# Mutations in a nanobody against a Tim44 domain-containing protein

The starting design is a 112-residue nanobody, modelled with all three CDR loops and part of its framework against a Tim44 domain-containing protein from Paraburkholderia. All structures and binding effects here are computed predictions, not measurements.

Target sequence: APSQPLGLDQAELVTSAKTMFMRLQRAWDANEQGDLFELTTPEMFAQLKRDLEGRGSQPSRTEVPQLDAEVLGVESTADETFVSVRFYGQMREDDAPTAQPFQEVWNIVRSAHTGDTWRLAGIQQLDR

Starting nanobody: EVQLVESGGGLVQAGGSLRLSCVASGITYSLVRMAWYRQPPGNERDWVATIRPFGTNYADSVKGRFTVSRDNAKNTLYLQMNSLEPEDTATYYCWDRTTKIWGQGTLVTVSS

A model of the two together, with the target as the first chain:
């Protein structure tokens, strides 16, 4: 099991993470930069904005018929809580004929001063 | 007009490594909606890996051995293939999900 401080409800964390995951997919698909800004840290937003500047008006649609999440770790400082979450399941992008398996590890952060607002801080590549 | 040209294939011994390149021309956007597929001799085209804005994903058969990366300045998508096995022998294709264009393919042969 992940080593983490007690004081966070894992089921609540998983639900919040999955909601955030889907909101980010929708914001990316719709080129909603305001939403992307609110859901990401400044560094992550800068990365996504660079990628969006090349996308233009091309269609983008993400369907996630199966989405699960697993908390890999939780770290807290006085001001912030950092959580690593592994998302996995099945994803279908645009007109792909079938959904394909996926897994991604996101680092998300929440400030104790702002309450329930999670932001994407980074994305890890799964090599093993 | 979008074109994808794969290169880097060749003959390699089992346990070896190869890096495939997919040079995209006519694409004016970041290479964050692309994939690698492969077609083993006499078989259908199988998914290998996908790059997305929020991560990369791999088929179980290549996970831990293959890595997708990109260089937007060179309009190039890469597939680093390590610990190659004879079962990895196939023609490898890159695919742009936005335009639905396939590359011509590059042959990888892994000998025992």
């Amino acid at each position: 099991a992940p080593s983490q401080p007690l004081g966070l409800d894992q089921a609540e964390l998983v639900t919040s993470a999955k909601t955030m995951f889907m909101r980010l997919q929708r914001a990316w698909d719709a080129n909603e930069q305001g939403d992307l800004f609110e859901l990401t840290t400044p560094e992550m937003f800068a990365q996504l904005k660079r990628d969006l500047e090349g996308r233009g008006s091309q269609p983008s649609r993400t369907e996630v018929p199966q989405l699960d999440a697993e908390v890999l770790g939780v770290e807290s400082t006085a001001d912030e809580t950092f959580v690593s979450v592994r998302f996995y399941g099945q994803m279908r992008e645009d007109d792909a004929p079938t959904a394909q398996p996926f897994q991604e590890v996101w680092n998300i952060v929440r400030s104790a001063h702002t309450g329930d607002t999670w932001r994407l801080a980074g994305i890890q590549q799964l090599d093993r | 007009e979008v074109q994808l040209v794969e290169s880097g294939g060749g003959l390699v011994q089992a346990g070896g490594s190869l890096r495939l390149s997919c040079v995209a021309s006519g694409i004016t956007y970041s290479l964050v909606r692309m994939a690698w597929y492969r077609q083993p001799p006499g078989n259908e085209r199988d998914w290998v890996a996908t790059i997305r804005p929020f991560g990369t994903n791999y088929a179980d058969s290549v996970k831990g051995r293959f890595t997708v990366s990109r260089d937007n300045a060179k309009n190039t998508l890469y597939l680093q293939m390590n610990s190659l096995e004879p079962e990895d022998t196939a023609t490898y294709y890159c695919w742009d999900r936005t335009t639905k264009i396939w590359g011509q393919g590059t042959l990888v042969t892994v000998s025992s």

Numbering runs sequentially along each chain, without an antibody numbering scheme. The nanobody's CDR2 sets Phe54 in a largely hydrophobic target pocket formed by Leu24, Gln25, Trp28, Leu48, Trp106, Leu120 and Ile123. Nanobody Arg33, Arg52, Arg70 and Arg97 pair with the target's acidic Asp51, Glu93, Asp94 and Glu104. Every mutation is in the nanobody, and each variant is built on and compared with the best design so far.

## Arginine 97 to glutamine

Arg97 in CDR3 lies against target Glu93 and Asp94, forming a salt bridge with Glu93. From what the model says, glutamine likely diminishes binding. The variant has no reliable pose, so it is unclear whether lost charge or poor fit is responsible.

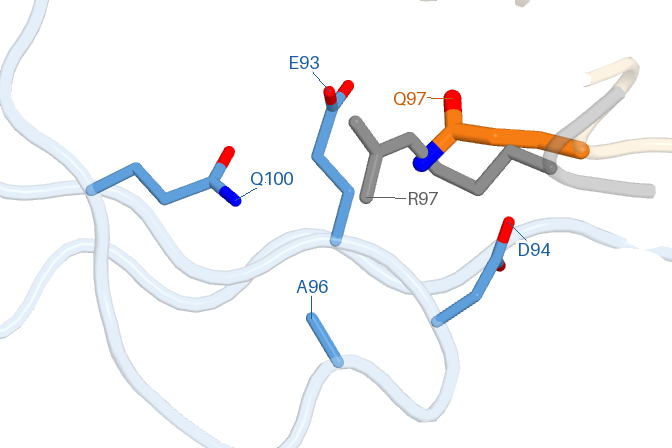
Arginine 97 to glutamine near Glu93 and Asp94, with the old side chain gray, the new one orange and target residues blue. Dashes in these pictures mark polar contacts in a single prediction; the text goes by what most predictions agree on, which may be fewer bonds.

## Arginine 33 to tyrosine and phenylalanine 54 to tyrosine

Arg33 in CDR1 bonds to target Ser60 and Asp94, while Phe54 occupies the pocket. Calculations indicate that the two tyrosines disfavor complex formation. The model cannot place this variant with confidence, and the two effects cannot be separated.

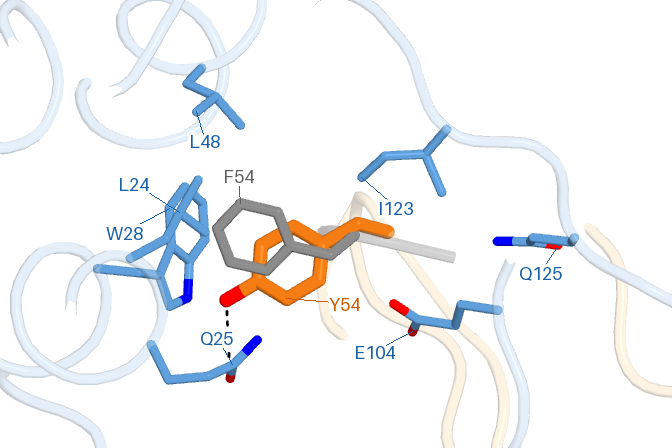
Phenylalanine 54 to tyrosine among target Leu24, Trp28 and Ile123.

## Tyrosine 29 to serine and arginine 52 to asparagine

Tyr29 in CDR1 rests on target Gly54 and Arg55. Arg52 in CDR2 bonds to target Gln25, Glu93 and Glu104. With both mutations in place, predicted engagement is worse, and the pose is uncertain. Losing Arg52's salt bridges is a plausible cause, though this pair does not isolate it.

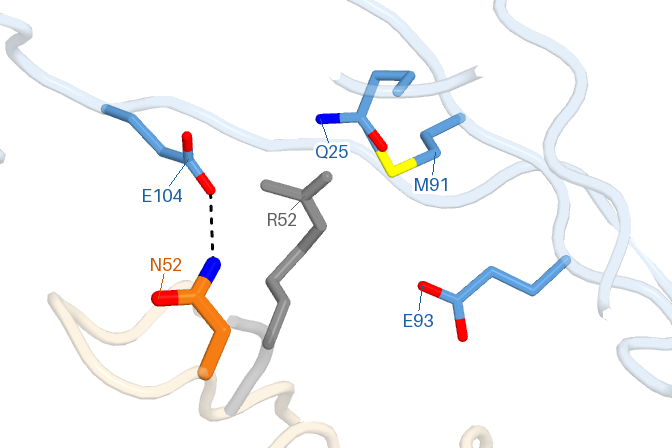
Arginine 52 to asparagine near target Gln25, Glu93 and Glu104.

## Proline 53 to phenylalanine and asparagine 57 to leucine

In CDR2, Pro53 touches target Trp28, while Asn57 contacts target Phe102 and hydrogen-bonds to the Gln103 backbone. Predicted binding drops with these mutations, and no dependable pose emerges. Either crowding by the ring or the lost polar side chain could contribute.

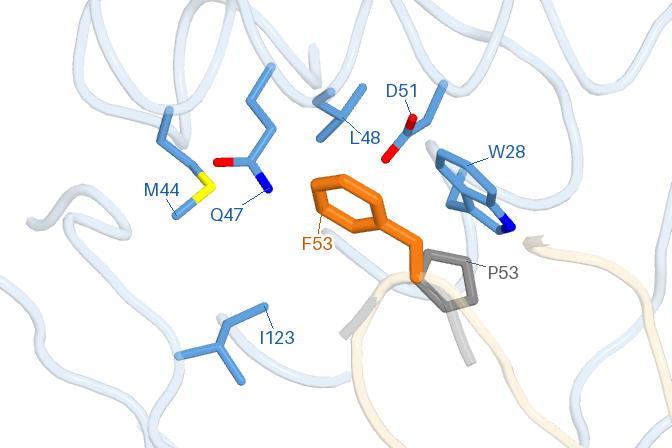
Proline 53 to phenylalanine near target Trp28, Leu48 and Asp51.

## Phenylalanine 54 to isoleucine

Phe54 lies against the pocket's leucines and tryptophans. According to the model, isoleucine likely weakens binding, and its placement is unresolved. Isoleucine is also hydrophobic, which suggests that the pocket selects for shape too.

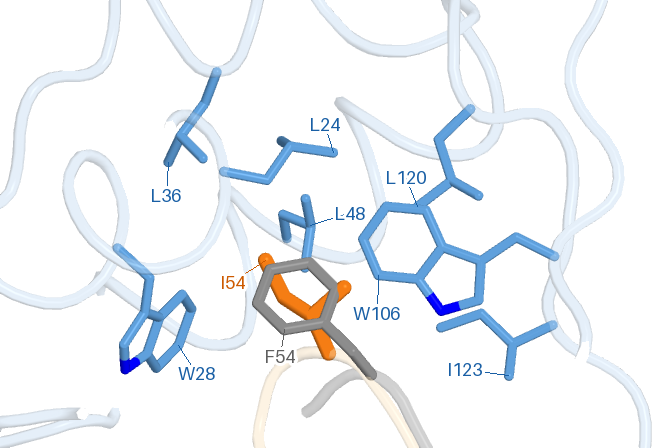
Phenylalanine 54 to isoleucine among target Leu24, Trp28 and Trp106.

## Threonine 50 to serine

Thr50 in CDR2 only grazes target Glu93 and Gln100. Calculations indicate that serine is roughly neutral toward complex formation. It makes no lasting contact, and framework Trp47 loses its hydrogen bond to target Gln100. Both short side chains probably contribute little, and the starting design is retained.

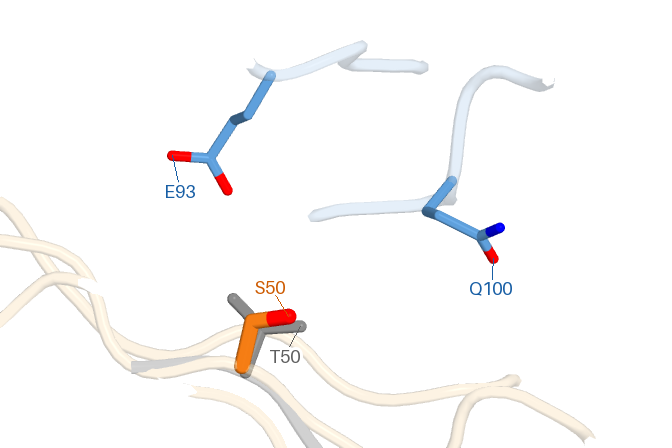
Threonine 50 to serine near target Glu93 and Gln100.

## Lysine 100 to asparagine

Lys100 in CDR3 brushes target Asp95. With asparagine in place, the target is predicted to be engaged about as well. Asn100 settles against Asp95, and nanobody Asn57 gains a hydrogen bond to target Glu104 while Trp47 loses its bond to target Gln100. These shifts may offset each other, and the mutation is not kept.

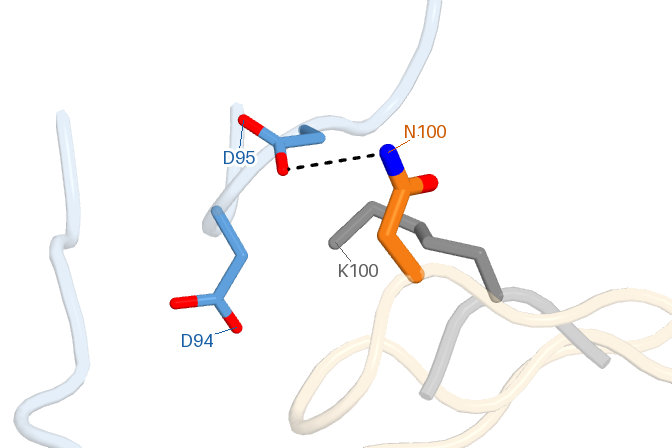
Lysine 100 to asparagine near target Asp94 and Asp95.

## Phenylalanine 54 to tryptophan and arginine 97 to asparagine

Phe54 fills the pocket, and Arg97 pairs with target Glu93. Given both mutations, computed binding falls, with no trustworthy pose. Tryptophan may be too large, but the change at 97 prevents a firm attribution.

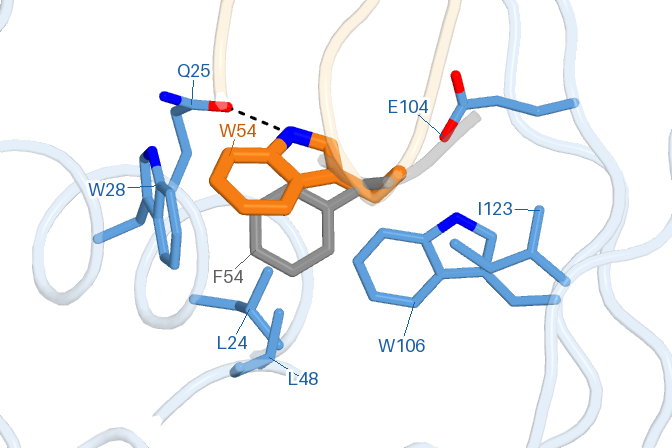
Phenylalanine 54 to tryptophan among target Leu24, Trp28 and Trp106.

## Threonine 50 to arginine

Thr50 sits almost out of reach of target Glu93 and Gln100. From what the model says, arginine likely enhances binding greatly. Arg50 forms a salt bridge with Glu93 and a hydrogen bond with Gln100, although some bonds elsewhere are lost, including nanobody Arg70's to target Asp51. The long, polar side chain appears to span a gap that threonine and serine cannot. This becomes the best design so far.

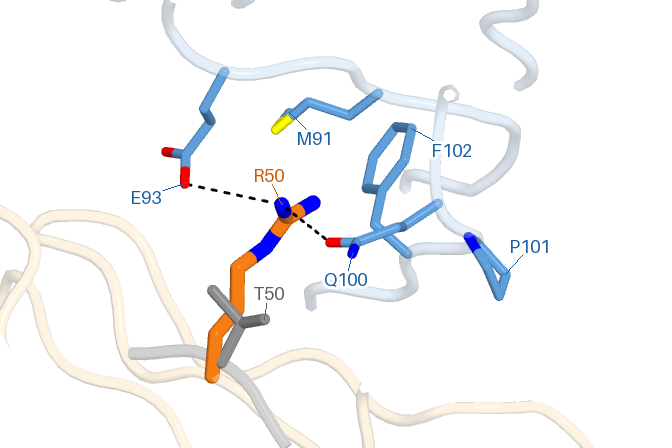
Threonine 50 to arginine near target Met91, Glu93 and Gln100.

## Arginine 97 to serine

Arg97 now forms salt bridges with both target Glu93 and Asp94. Calculations indicate that serine favors complex formation. Ser97 hydrogen-bonds to Asp94, and nanobody Arg33 gains a salt bridge with target Asp29, while Arg50 gives up Glu93. A small residue may let the neighboring arginines rearrange. Glutamine and asparagine were tried before Arg50 was present, so the benefit may depend on that context. Ser97 is carried forward.

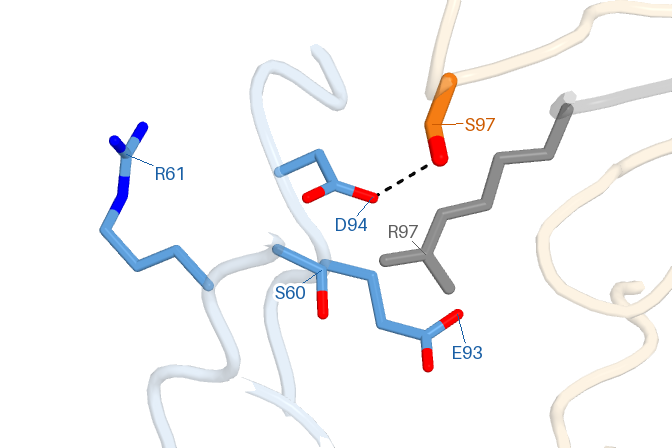
Arginine 97 to serine near target Ser60, Glu93 and Asp94.

## Phenylalanine 54 to tyrosine

Phe54 still occupies the pocket. With tyrosine as the only change, modelled engagement is far worse. The ring keeps the same neighbors and adds a hydrogen bond to the target's Leu24 backbone, while nanobody Arg50 loses its packing on target Met91. One bond probably cannot repay burying a hydroxyl in a snug hydrophobic space.

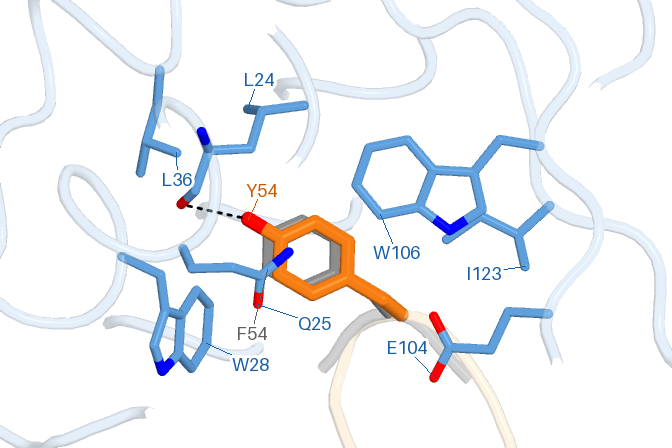
Phenylalanine 54 to tyrosine among target Leu24, Gln25 and Trp28.

## Arginine 50 to glutamine and glycine 55 to phenylalanine

Nanobody Arg50 hydrogen-bonds to the backbone of target Met91 and Gln100. Gly55 in CDR2 lightly touches target Glu104 and Ile123. Predicted binding drops sharply with this pair, and no credible pose is found. Shorter reach at 50 and added bulk at 55 could each contribute.

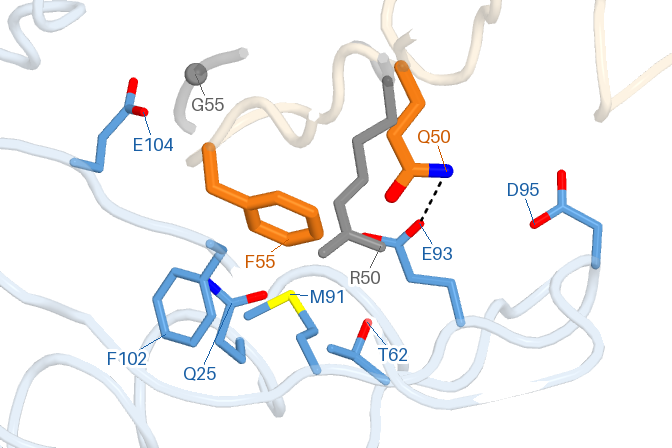
Arginine 50 to glutamine and glycine 55 to phenylalanine near target Met91, Glu93 and Glu104.

## Arginine 50 to threonine

Besides its backbone bonds, nanobody Arg50 rests on target Met91. The model suggests that restoring threonine greatly diminishes binding. Thr50 only skims target Glu93, and Asn57's recovered bond to the target's Gln103 backbone does not compensate. Arginine's value thus appears to lie in reaching the target's strands, even without a salt bridge.

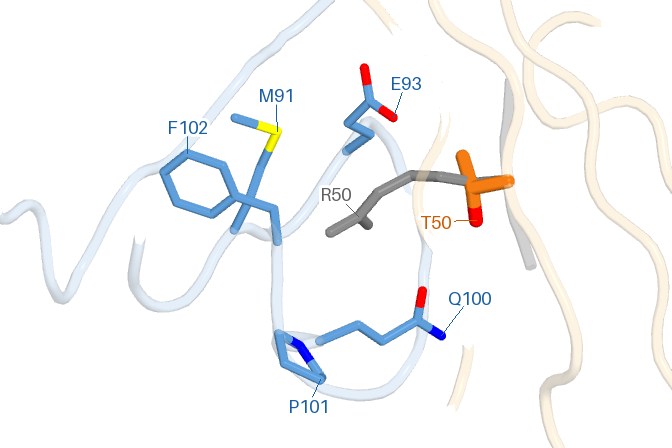
Arginine 50 to threonine near target Met91, Gln100 and Pro101.

## Tyrosine 29 to serine and serine 30 to histidine

In CDR1, Tyr29 covers target Gly54 and Arg55 and makes a backbone hydrogen bond with Gly54, while Ser30 bonds to target Asp51. Calculations indicate that the pair is about neutral toward complex formation. Both hydrogen bonds persist, and His30 contacts the target's Arg50 and Gly54, perhaps replacing tyrosine's packing. Neither mutation is kept.

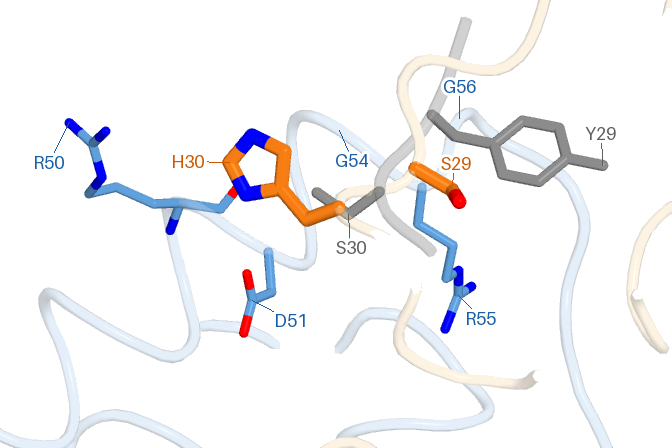
Tyrosine 29 to serine and serine 30 to histidine near target Asp51, Gly54 and Arg55.

## Glycine 55 to threonine

Gly55 follows the pocket residue and scarcely contacts the target. With threonine in place, predicted engagement is much worse. Thr55 presses on target Glu104, and nanobody Phe54 shifts from target Leu24 and Gln25 toward Met44 and Gln47. The added side chain appears to unseat the ring, outweighing a regained salt bridge between nanobody Arg50 and target Glu93.

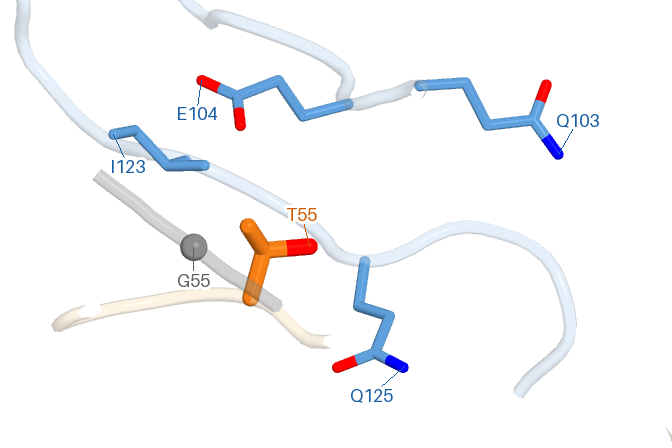
Glycine 55 to threonine near target Glu104 and Ile123.

## Glycine 55 to asparagine

Gly55 sits just beside target Glu104 and Ile123. Given asparagine, computed binding drops steeply, and the pose is undetermined. As with threonine, the loop may need glycine's small size or backbone flexibility.

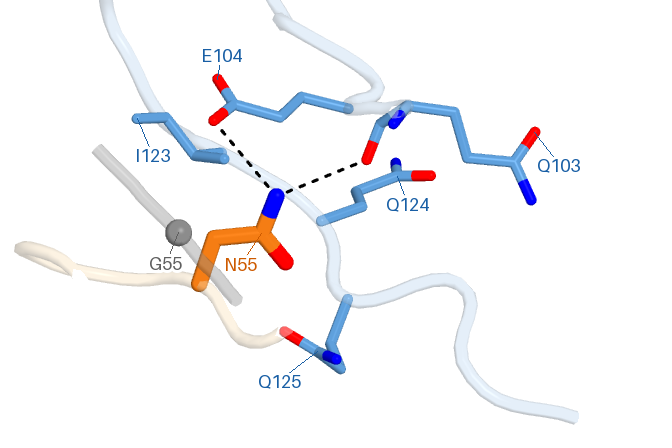
Glycine 55 to asparagine near target Glu104, Ile123 and Gln125.

## Threonine 28 to asparagine and proline 53 to threonine

Thr28 in CDR1 grazes target Gly54, and Pro53 leans on target Trp28. From what the model says, this pair likely enhances binding. Asn28 remains marginal, whereas Thr53 keeps Trp28, adds target Leu48 and hydrogen-bonds to target Asp51. Threonine's methyl and hydroxyl seem suited to this mixed pocket rim, though neither mutation is tested alone. Both are carried forward.

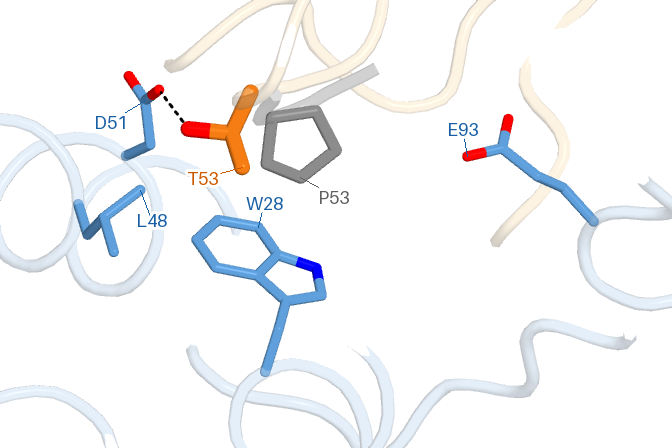
Proline 53 to threonine near target Trp28, Leu48 and Asp51.

## The final design

The best design overall carries threonine 28 to asparagine, threonine 50 to arginine, proline 53 to threonine and arginine 97 to serine. It is predicted to bind far better than the start, with a confidently modelled interface.

Final nanobody: EVQLVESGGGLVQAGGSLRLSCVASGINYSLVRMAWYRQPPGNERDWVARIRTFGTNYADSVKGRFTVSRDNAKNTLYLQMNSLEPEDTATYYCWDSTTKIWGQGTLVTVSS

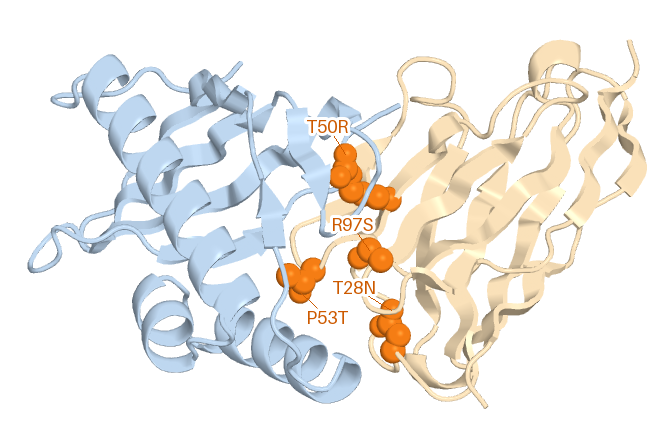
The final complex, with the target pale blue, the nanobody pale orange and side chains that differ from the start as orange spheres.

## What the predictions favor

The predictions favor phenylalanine at nanobody position 54 in the target's hydrophobic pocket, with glycine at 55. They favor arginine at 50, long enough to hydrogen-bond to the backbone of target Met91, Gln100 and Pro101. Nanobody Arg33 and Arg52 complement target Asp29, Glu93, Asp94 and Glu104, although neither is tested alone. With Arg50 present, a small serine at 97 is preferred to another arginine. Threonine at 53, paired with Asn28, appears to suit the rim around target Trp28 and Asp51, while nanobody positions 29, 30 and 100 tolerate some change.

The predictions argue against altering the shape or polarity of the ring at 54, adding a side chain at 55, or shortening the one at 50.